# Nanobody substitutions against YedY

The target is the bacterial sulfoxide reductase catalytic subunit YedY, possibly a single domain of it.

Target sequence: MHKLTKLNTPIFWAEGHPGSLKRENWQIEVSGSCEKPGIFTWENLLALPQKEVKGRLTSVTRWSVEGFWQGIPLSKILQAVAVKENCRYIRFWSINKIYDTSIPIEIANKEKSLLAYSFDGELLTEDYGGPIRAFIPYLWGYKSAKSVVAIELMDYYVPGFWEKRGYTDSGEIEAGPCRDLNDGGKIKYIPDGEVLKFN

Starting nanobody, numbered sequentially along the chain: EVQLVESGGGLVQAGESLRLSCAASGSISPIIIMGWYRQPPGKQREGVAAILVDGFTFYAESVKGRFAISKANAKNTVYLQMNSLRPEDTAVYYCKVADIAGDYWGQGTQVTVSS

Co-folded model of the target and the binder:
Amino acid sequence: MHKLTKLNTPIFWAEGHPGSLKRENWQIEVSGSCEKPGIFTWENLLALPQKEVKGRLTSVTRWSVEGFWQGIPLSKILQAVAVKENCRYIRFWSINKIYDTSIPIEIANKEKSLLAYSFDGELLTEDYGGPIRAFIPYLWGYKSAKSVVAIELMDYYVPGFWEKRGYTDSGEIEAGPCRDLNDGGKIKYIPDGEVLKFN
Amino acid sequence: EVQLVESGGGLVQAGESLRLSCAASGSISPIIIMGWYRQPPGKQREGVAAILVDGFTFYAESVKGRFAISKANAKNTVYLQMNSLRPEDTAVYYCKVADIAGDYWGQGTQVTVSS
């Protein structure tokens, strides 16, 4: 069993499935409230600073998994495109161009917020949100869009795919019971906000 | 506490049809996702089909065109019509529902497709 299966990430592809698309051909278009809009090729992305963070992906449906994520800090993406001062939100678009979700730019600038391509030393495959996905451990997992192809920088909020269907706009993690996938799915309690430890 | 009652499994021959149903009860929040997963012998559980609160549907590529998911909102019931069944569709089929409080799994029903 490879380490990616711990992610318990969707078997359904609300974001679309990239199929056999090779990662070296992957592109992310960045647009909106920035001075240097454009397309990041895979090579361009890997030329930006890389980081490893220990963090948890926590689902609104009450499961959580921690591991080591490798990727590009979102703050470095924002610097590269010269994000404008009036930008308040960052919107991710997945490969099918139907799935979207937005987060406050303050969250995007936090230390652990990444465009992630690896989990626990394994490159993210198409089934687990690869070749590259958002990783936003501060918020519910639906904010961590899979298979990202576009980023839109905005001065206003737009509700995304799941928010339009009943999940909160903020994505703030709420305290309560949660299955710990690092411990066999044992039910534990999480606090409000980023899950750093269980009580 | 959400409870799921699954029905409709069985043994059929290749090319035949089956209809699975799953009724959810006990939810205090609106159900957002209803769907079916399957676990083939010796393999990992995989997604088959899902239907969202607004009627949006998803299908695994291997079942597109053969399977149809639908729901009866008044009964919190999801159905999976499985047509043109193949031996590789043999699996334990699990109903799954999710609301804003969590996800819930059925006990599973065996579907066996013989050639």

All structures and binding outcomes here are computed predictions, not laboratory measurements.

## P30->R

Q: The starting nanobody is the template, the best design so far. Its CDR1 residue P30 has no steady contact with the target. What does P30->R do?

A: The predicted effect is negligible, and the template stays. R30 only grazes target R165, probably too lightly to matter, while binder V53 gains contact with that same arginine.

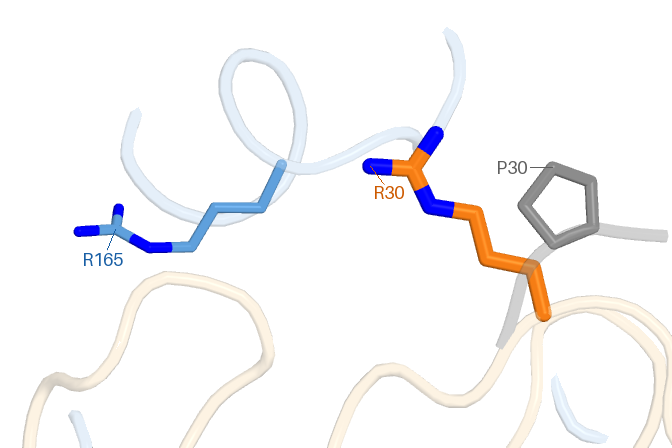
P30->R near target R165, with the old side chain gray, the new one orange and target residues blue. In every panel, a dashed line is a polar contact in that particular model; the text follows the consensus of the predictions, so the two can differ.

## D54->W and G102->H

Q: In CDR2, D54 lies against target R165 and forms a salt bridge with it. In CDR3, G102 brushes target T61 and R62. How do D54->W and G102->H fare together?

A: The variant is predicted to bind far worse and is dropped. It has no reliably modelled position on the target. Trading a charge partner for a bulky neutral ring is a plausible cause, though the histidine may contribute.

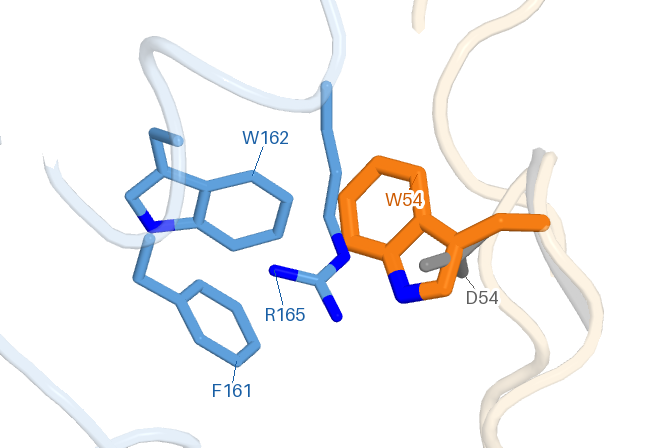
D54->W with target F161, W162 and R165, the variant overlaid on the template's pose.

## I32->L and D54->G

Q: CDR1 residue I32 rests against W162 and Y167 in the target. What happens when I32->L accompanies D54->G, at the salt bridge to target R165?

A: The modelled interface deteriorates sharply, so neither substitution is kept. The binder's placement becomes uncertain. Leucine preserves hydrophobic character, whereas glycine removes the acid and loosens the backbone, making D54->G the likelier cause.

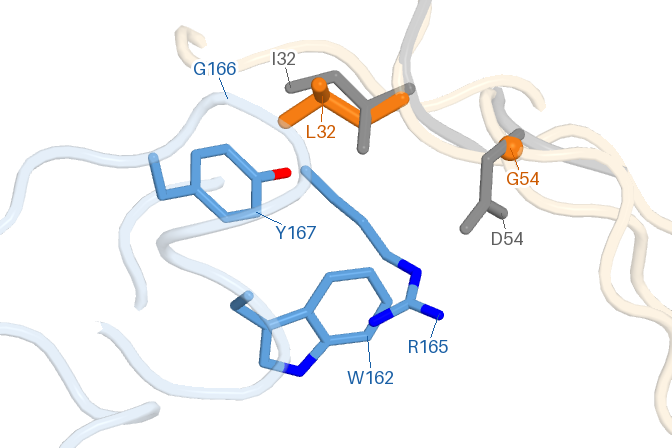
I32->L and D54->G, superimposed on the template's pose, beside target W162, R165, G166 and Y167.

## F56->Y, A101->N and D103->F

Q: CDR2's F56 contacts target F161, and CDR3's A101 skims target R62. Nearby, D103 hydrogen-bonds to target T61, including backbone to backbone, and pairs with target R179. What follows from F56->Y, A101->N and D103->F?

A: This variant is far inferior by the score and is set aside. No dependable binding geometry emerges. Phenylalanine cannot supply the charge or side-chain hydrogen bonding of D103, which may explain the loss, but the three effects cannot be separated.

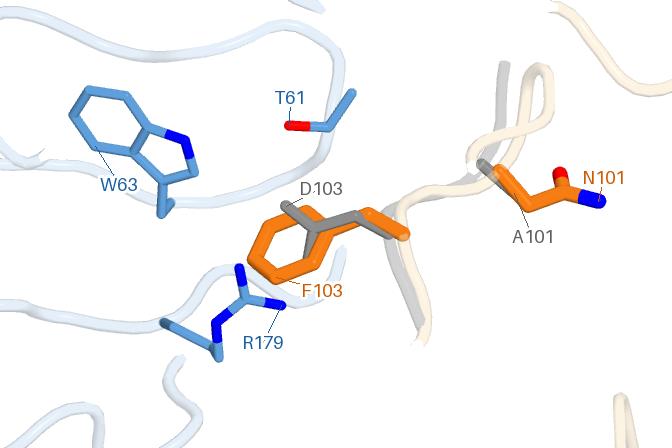
D103->F and A101->N with target T61, W63 and R179, the variant placed on the template's pose.

## G102->N

Q: Binder G102 sits at the fringe of target T61 and R62. What does a polar amide bring in G102->N?

A: Predicted binding is essentially unchanged, as is the template. N102 touches the same residues just as faintly, and binder F56 loses contact with target F161. The position apparently has room for a side chain, but this one finds no firm partner.

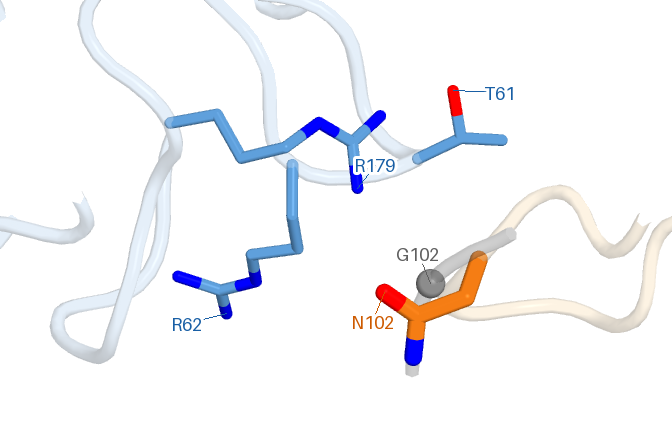
G102->N alongside target T61, R62 and R179.

## G102->S

Q: How does G102->S, a smaller substitution at that light contact with target T61 and R62, compare with the template?

A: The two are about level by the score, and glycine stays. S102 remains marginal to both residues, while framework Y37 loses its contact with target F12. A small polar group seems to add little here.

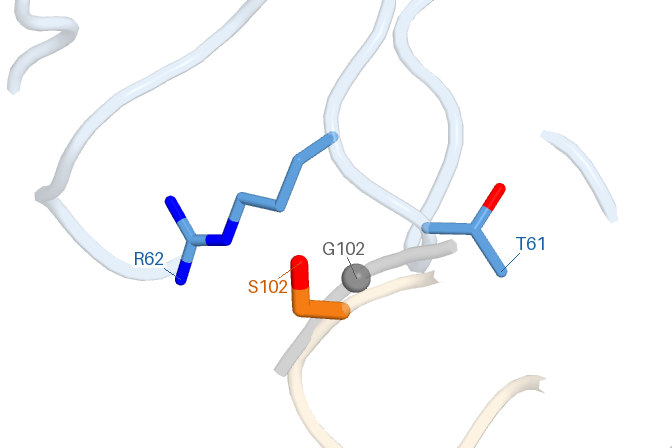
G102->S next to target T61 and R62.

## L52->E, V53->T and D54->E

Q: In CDR2, L52 nestles against the target's F161, W162 and R165. V53 grazes R165, and D54 pairs with its charge. What is the result of L52->E, V53->T and D54->E?

A: The predicted effect is strongly negative, and the variant is discarded. Its pose is unresolved. Extra acid might seem suited to an arginine, but position 52 also faces aromatic rings, where burying a charge is probably costly. The other substitutions could add to the damage.

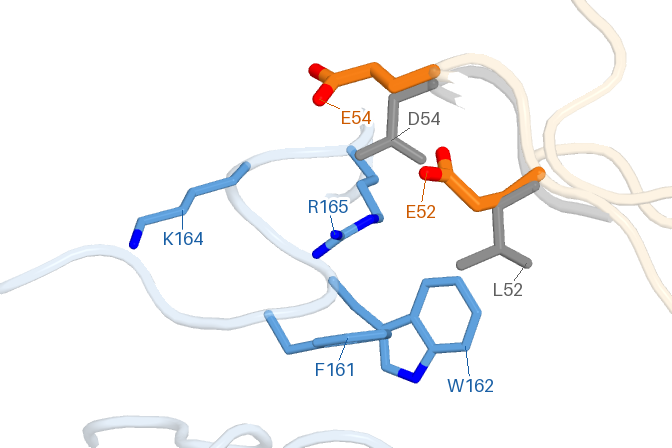
L52->E and D54->E laid onto the template's pose, with target F161, W162, K164 and R165.

## I33->W, F56->L and D103->E

Q: CDR1's I33 touches target W162, F56 touches target F161, and D103 engages target T61 and R179. How does the binder respond to I33->W, F56->L and D103->E?

A: The modelled interface improves, and this variant becomes the template. W33 and L56 keep their aromatic partners. E103 still contacts and hydrogen-bonds to T61, but the backbone-to-backbone bond and the R179 salt bridge are absent. Binder V53 gains contact with target R165 as L52 gives it up.

The broader surface of tryptophan may suit W162, though no single substitution can be credited. The R179 salt bridge appears dispensable.

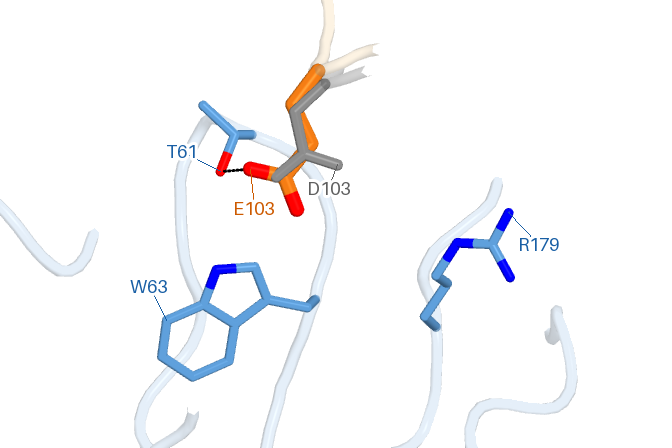
D103->E with target T61, W63 and R179.

## A98->Q

Q: A98 in CDR3 only just reaches target T61 and Y167. What comes of lengthening it with A98->Q?

A: The variant is predicted to bind about as well as the template and is not adopted. Q98 lies against T61 and hydrogen-bonds to Y167. Binder D99 adds a backbone hydrogen bond to Y167, and L52 regains target R165. These extra contacts leave the neutral result unexplained, although removing water from an amide could offset their benefit.

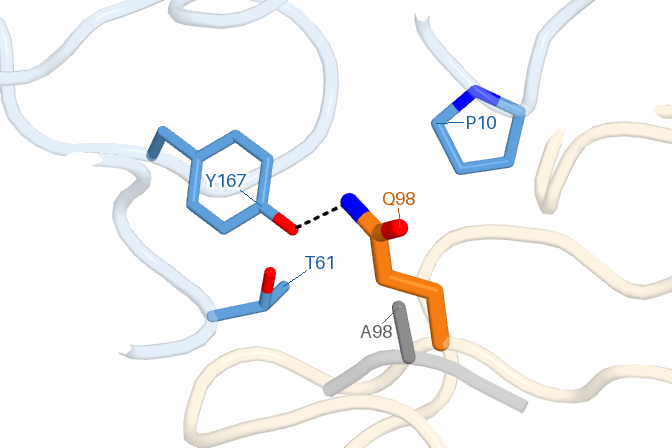
A98->Q among target P10, T61 and Y167.

## W33->N, L52->N and D54->T

Q: Binder W33 meets target W162, L52 meets F161 and W162, and D54 bridges to R165. What do the neutral polar substitutions W33->N, L52->N and D54->T produce?

A: Together they are predicted to diminish binding greatly, and the template is retained. The variant cannot be placed with confidence. It probably suffers from losing hydrophobic cover and a charge pair on the same target helix.

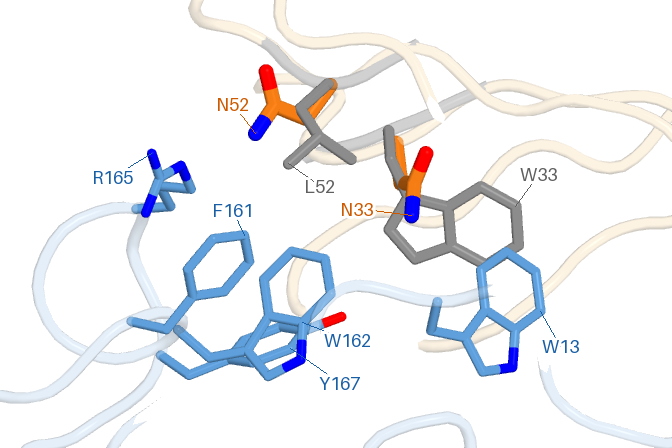
W33->N and L52->N overlaid on the template's pose, with target W13, F161, W162, R165 and Y167.

## A101->H

Q: CDR3 residue A101 makes only glancing contact with target V60 and R62. What is the effect of A101->H?

A: It is predicted to boost binding and is carried forward. Position 101 now makes a backbone hydrogen bond with R62. Because this is the only substitution, histidine earns the credit, perhaps by settling the loop closer to the target's strand.

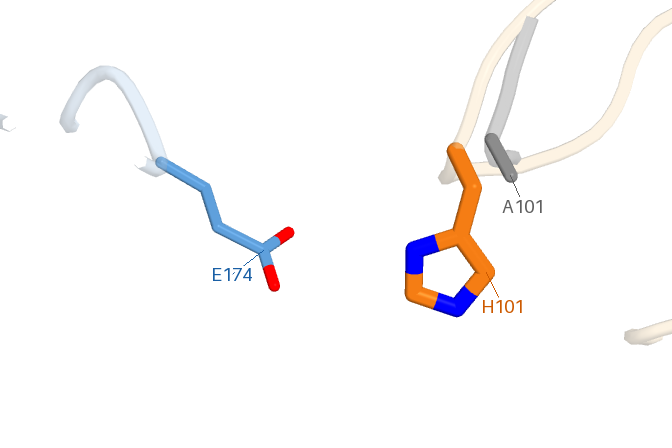
A101->H with target E174.

## I32->T, F58->L and D99->L

Q: Binder I32 now contacts target W162, G166 and Y167. CDR2's F58 rests on target A14, and CDR3's D99 brushes Y167. Where do I32->T, F58->L and D99->L lead?

A: The variant is predicted to bind much worse and goes no further. T32 keeps W162 and Y167 but loses G166, L58 touches target F12 and A14, and L99 skims T61 and Y167. Binder L52 gains R165 and I100 gains Y167, yet the bond from H101 to R62 disappears.

A more polar residue beside aromatic rings, or a disturbed CDR3, could outweigh the added contacts.

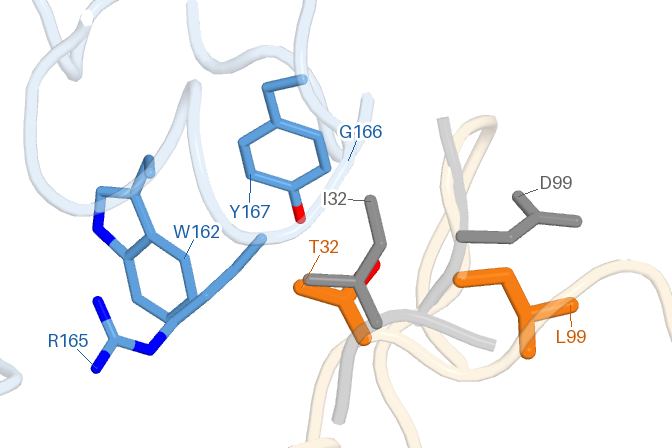
I32->T and D99->L with target W162, R165, G166 and Y167.

## L52->Y

Q: Binder L52 sits against the rings of target F161 and W162. What happens when L52->Y gives it a ring of its own?

A: The modelled interface deteriorates severely, so leucine remains. No convincing pose is found. Tyrosine may be too large or rigid for this space. Along with the glutamate and asparagine variants, this suggests a need for a nonpolar side chain of about leucine's size.

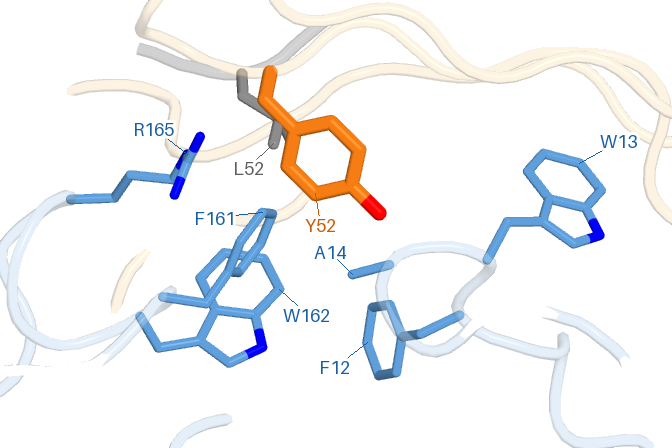
L52->Y on the template's pose, surrounded by target F12, W13, A14, F161, W162 and R165.

## I100->L and G102->F

Q: In CDR3, I100 contacts target T168, while G102 passes lightly by target V60, T61 and R62. How do I100->L and G102->F perform?

A: The pair is superior by the score and enters the template. L100 lies against target G166 and Y167, and F102 against R62 and P177. Binder F58 gains target F161 and D99 gains a backbone hydrogen bond to Y167, while I32 loses G166 and H101 loses its bond to R62.

A phenyl ring can cover proline and the flat face of arginine, which asparagine and serine did not achieve. That is a plausible benefit, but L100 may share the credit.

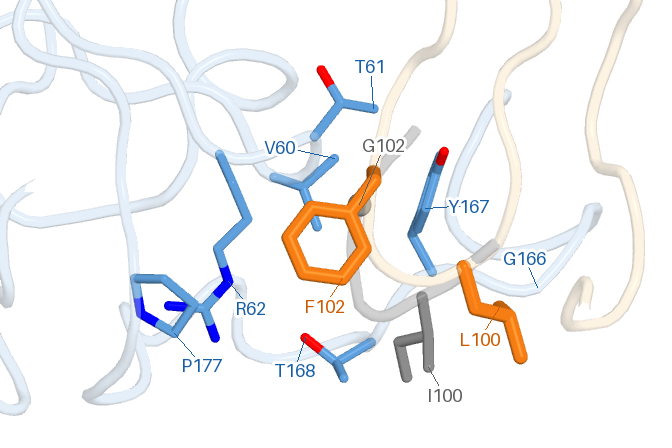
I100->L and G102->F with target V60, T61, R62, G166, Y167, T168 and P177.

## W33->M, D54->E and F102->D

Q: Binder W33 now touches target I11 and W162, D54 pairs with R165, and F102 covers R62 and P177. What do W33->M, D54->E and F102->D do?

A: Their predicted effect is heavily negative, and none is retained. M33 contacts target F12 instead. E54 preserves the R165 salt bridge but not the close packing, and D102 forms a salt bridge with target R179. Binder V53 loses R165, and F58 loses F161. Charge pairing seems unable to replace the lost fit and aromatic surface.

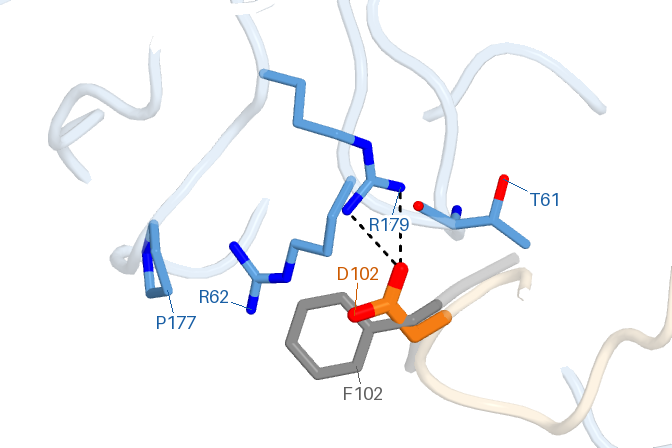
F102->D with target T61, R62, P177 and R179.

## P30->R on the current template

Q: Binder P30 still lacks a steady target contact, but the template has changed. What does P30->R do in this setting?

A: This time the variant is predicted to bind better, and it becomes the template. R30 grazes target R165 and G166, while binder L100 loses contact with Y167. The contacts do not explain the gain. Replacing proline might let CDR1 adjust around the substitutions acquired since the earlier attempt.

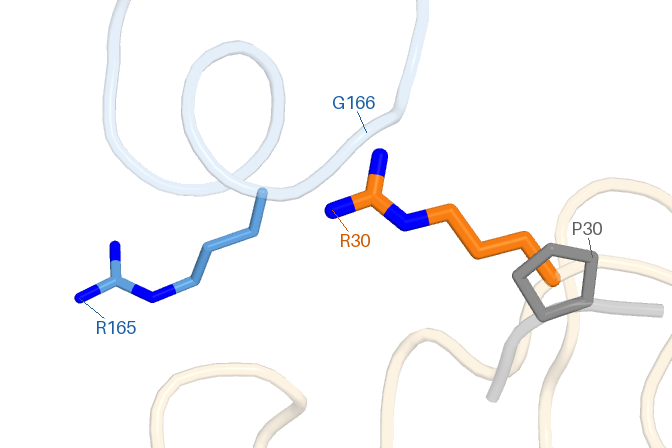
P30->R near target R165 and G166.

## D99->V

Q: CDR3's D99 makes a backbone hydrogen bond with target Y167. What follows when D99->V swaps its acid for a branched hydrophobic group?

A: The variant is markedly inferior by the score, and aspartate stays. V99 keeps the hydrogen bond and binder L100 regains Y167, so the contacts do not account for the decline. Aspartate may support the loop's shape or favor exposure to water, which would also fit the poor result of the variant containing D99->L.

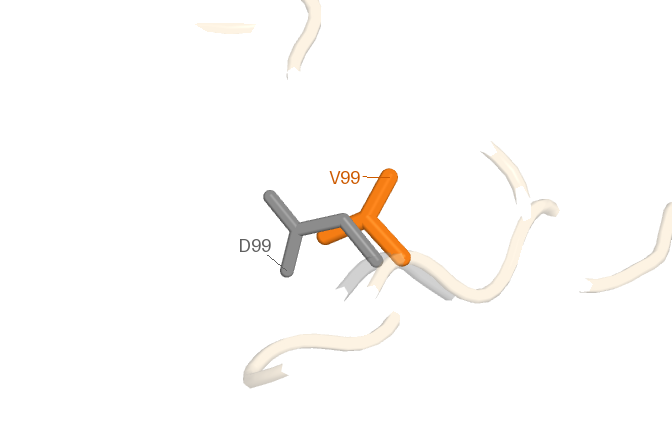
D99->V, with no target residue close enough to be drawn.

## The resulting design

The best design carries P30->R, I33->W, F56->L, I100->L, A101->H, G102->F and D103->E. It is predicted to bind far better than the starting nanobody, with a confidently modelled interface.

Final sequence: EVQLVESGGGLVQAGESLRLSCAASGSISRIIWMGWYRQPPGKQREGVAAILVDGLTFYAESVKGRFAISKANAKNTVYLQMNSLRPEDTAVYYCKVADLHFEYWGQGTQVTVSS

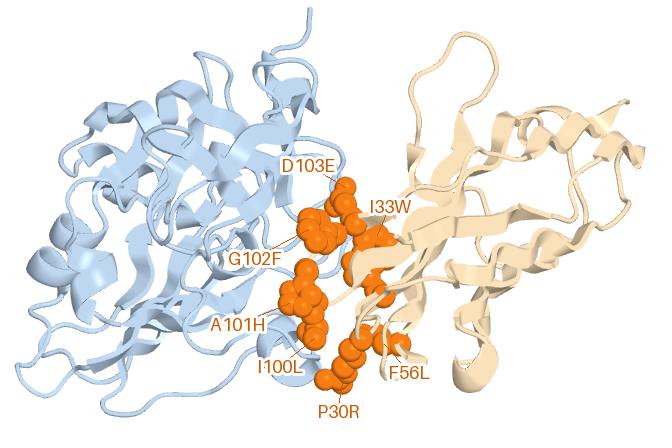
The whole final complex, with the target pale blue, the binder pale orange and side chains that differ from the start as orange spheres.

## What the predictions favor against YedY

The predictions favor hydrophobic cover over target F161, W162 and Y167, supplied by binder I32, W33, L52, L56 and F58. Leucine suits position 52, where tyrosine alone is enough to upset the pose. Binder W33, Y37, A50, F58 and A60 also spread across the target loop from T9 to A14.

At target R165, they favor a short acid, binder D54, beside nonpolar V53. Every variant replacing D54 is predicted to bind far worse, although each also carries other substitutions.

In CDR3, the preferred arrangement has aspartate at 99, an acid at 103 hydrogen-bonding to target T61, and an aromatic ring at 102 against target R62 and P177. L100 arrives together with that ring. H101 and R30 each help individually, though R30 does so only in the later template.

The predictions argue against polar replacements in the hydrophobic patch, extra bulk at 52, aliphatic side chains at 99, and giving up aromatic contact for an additional salt bridge.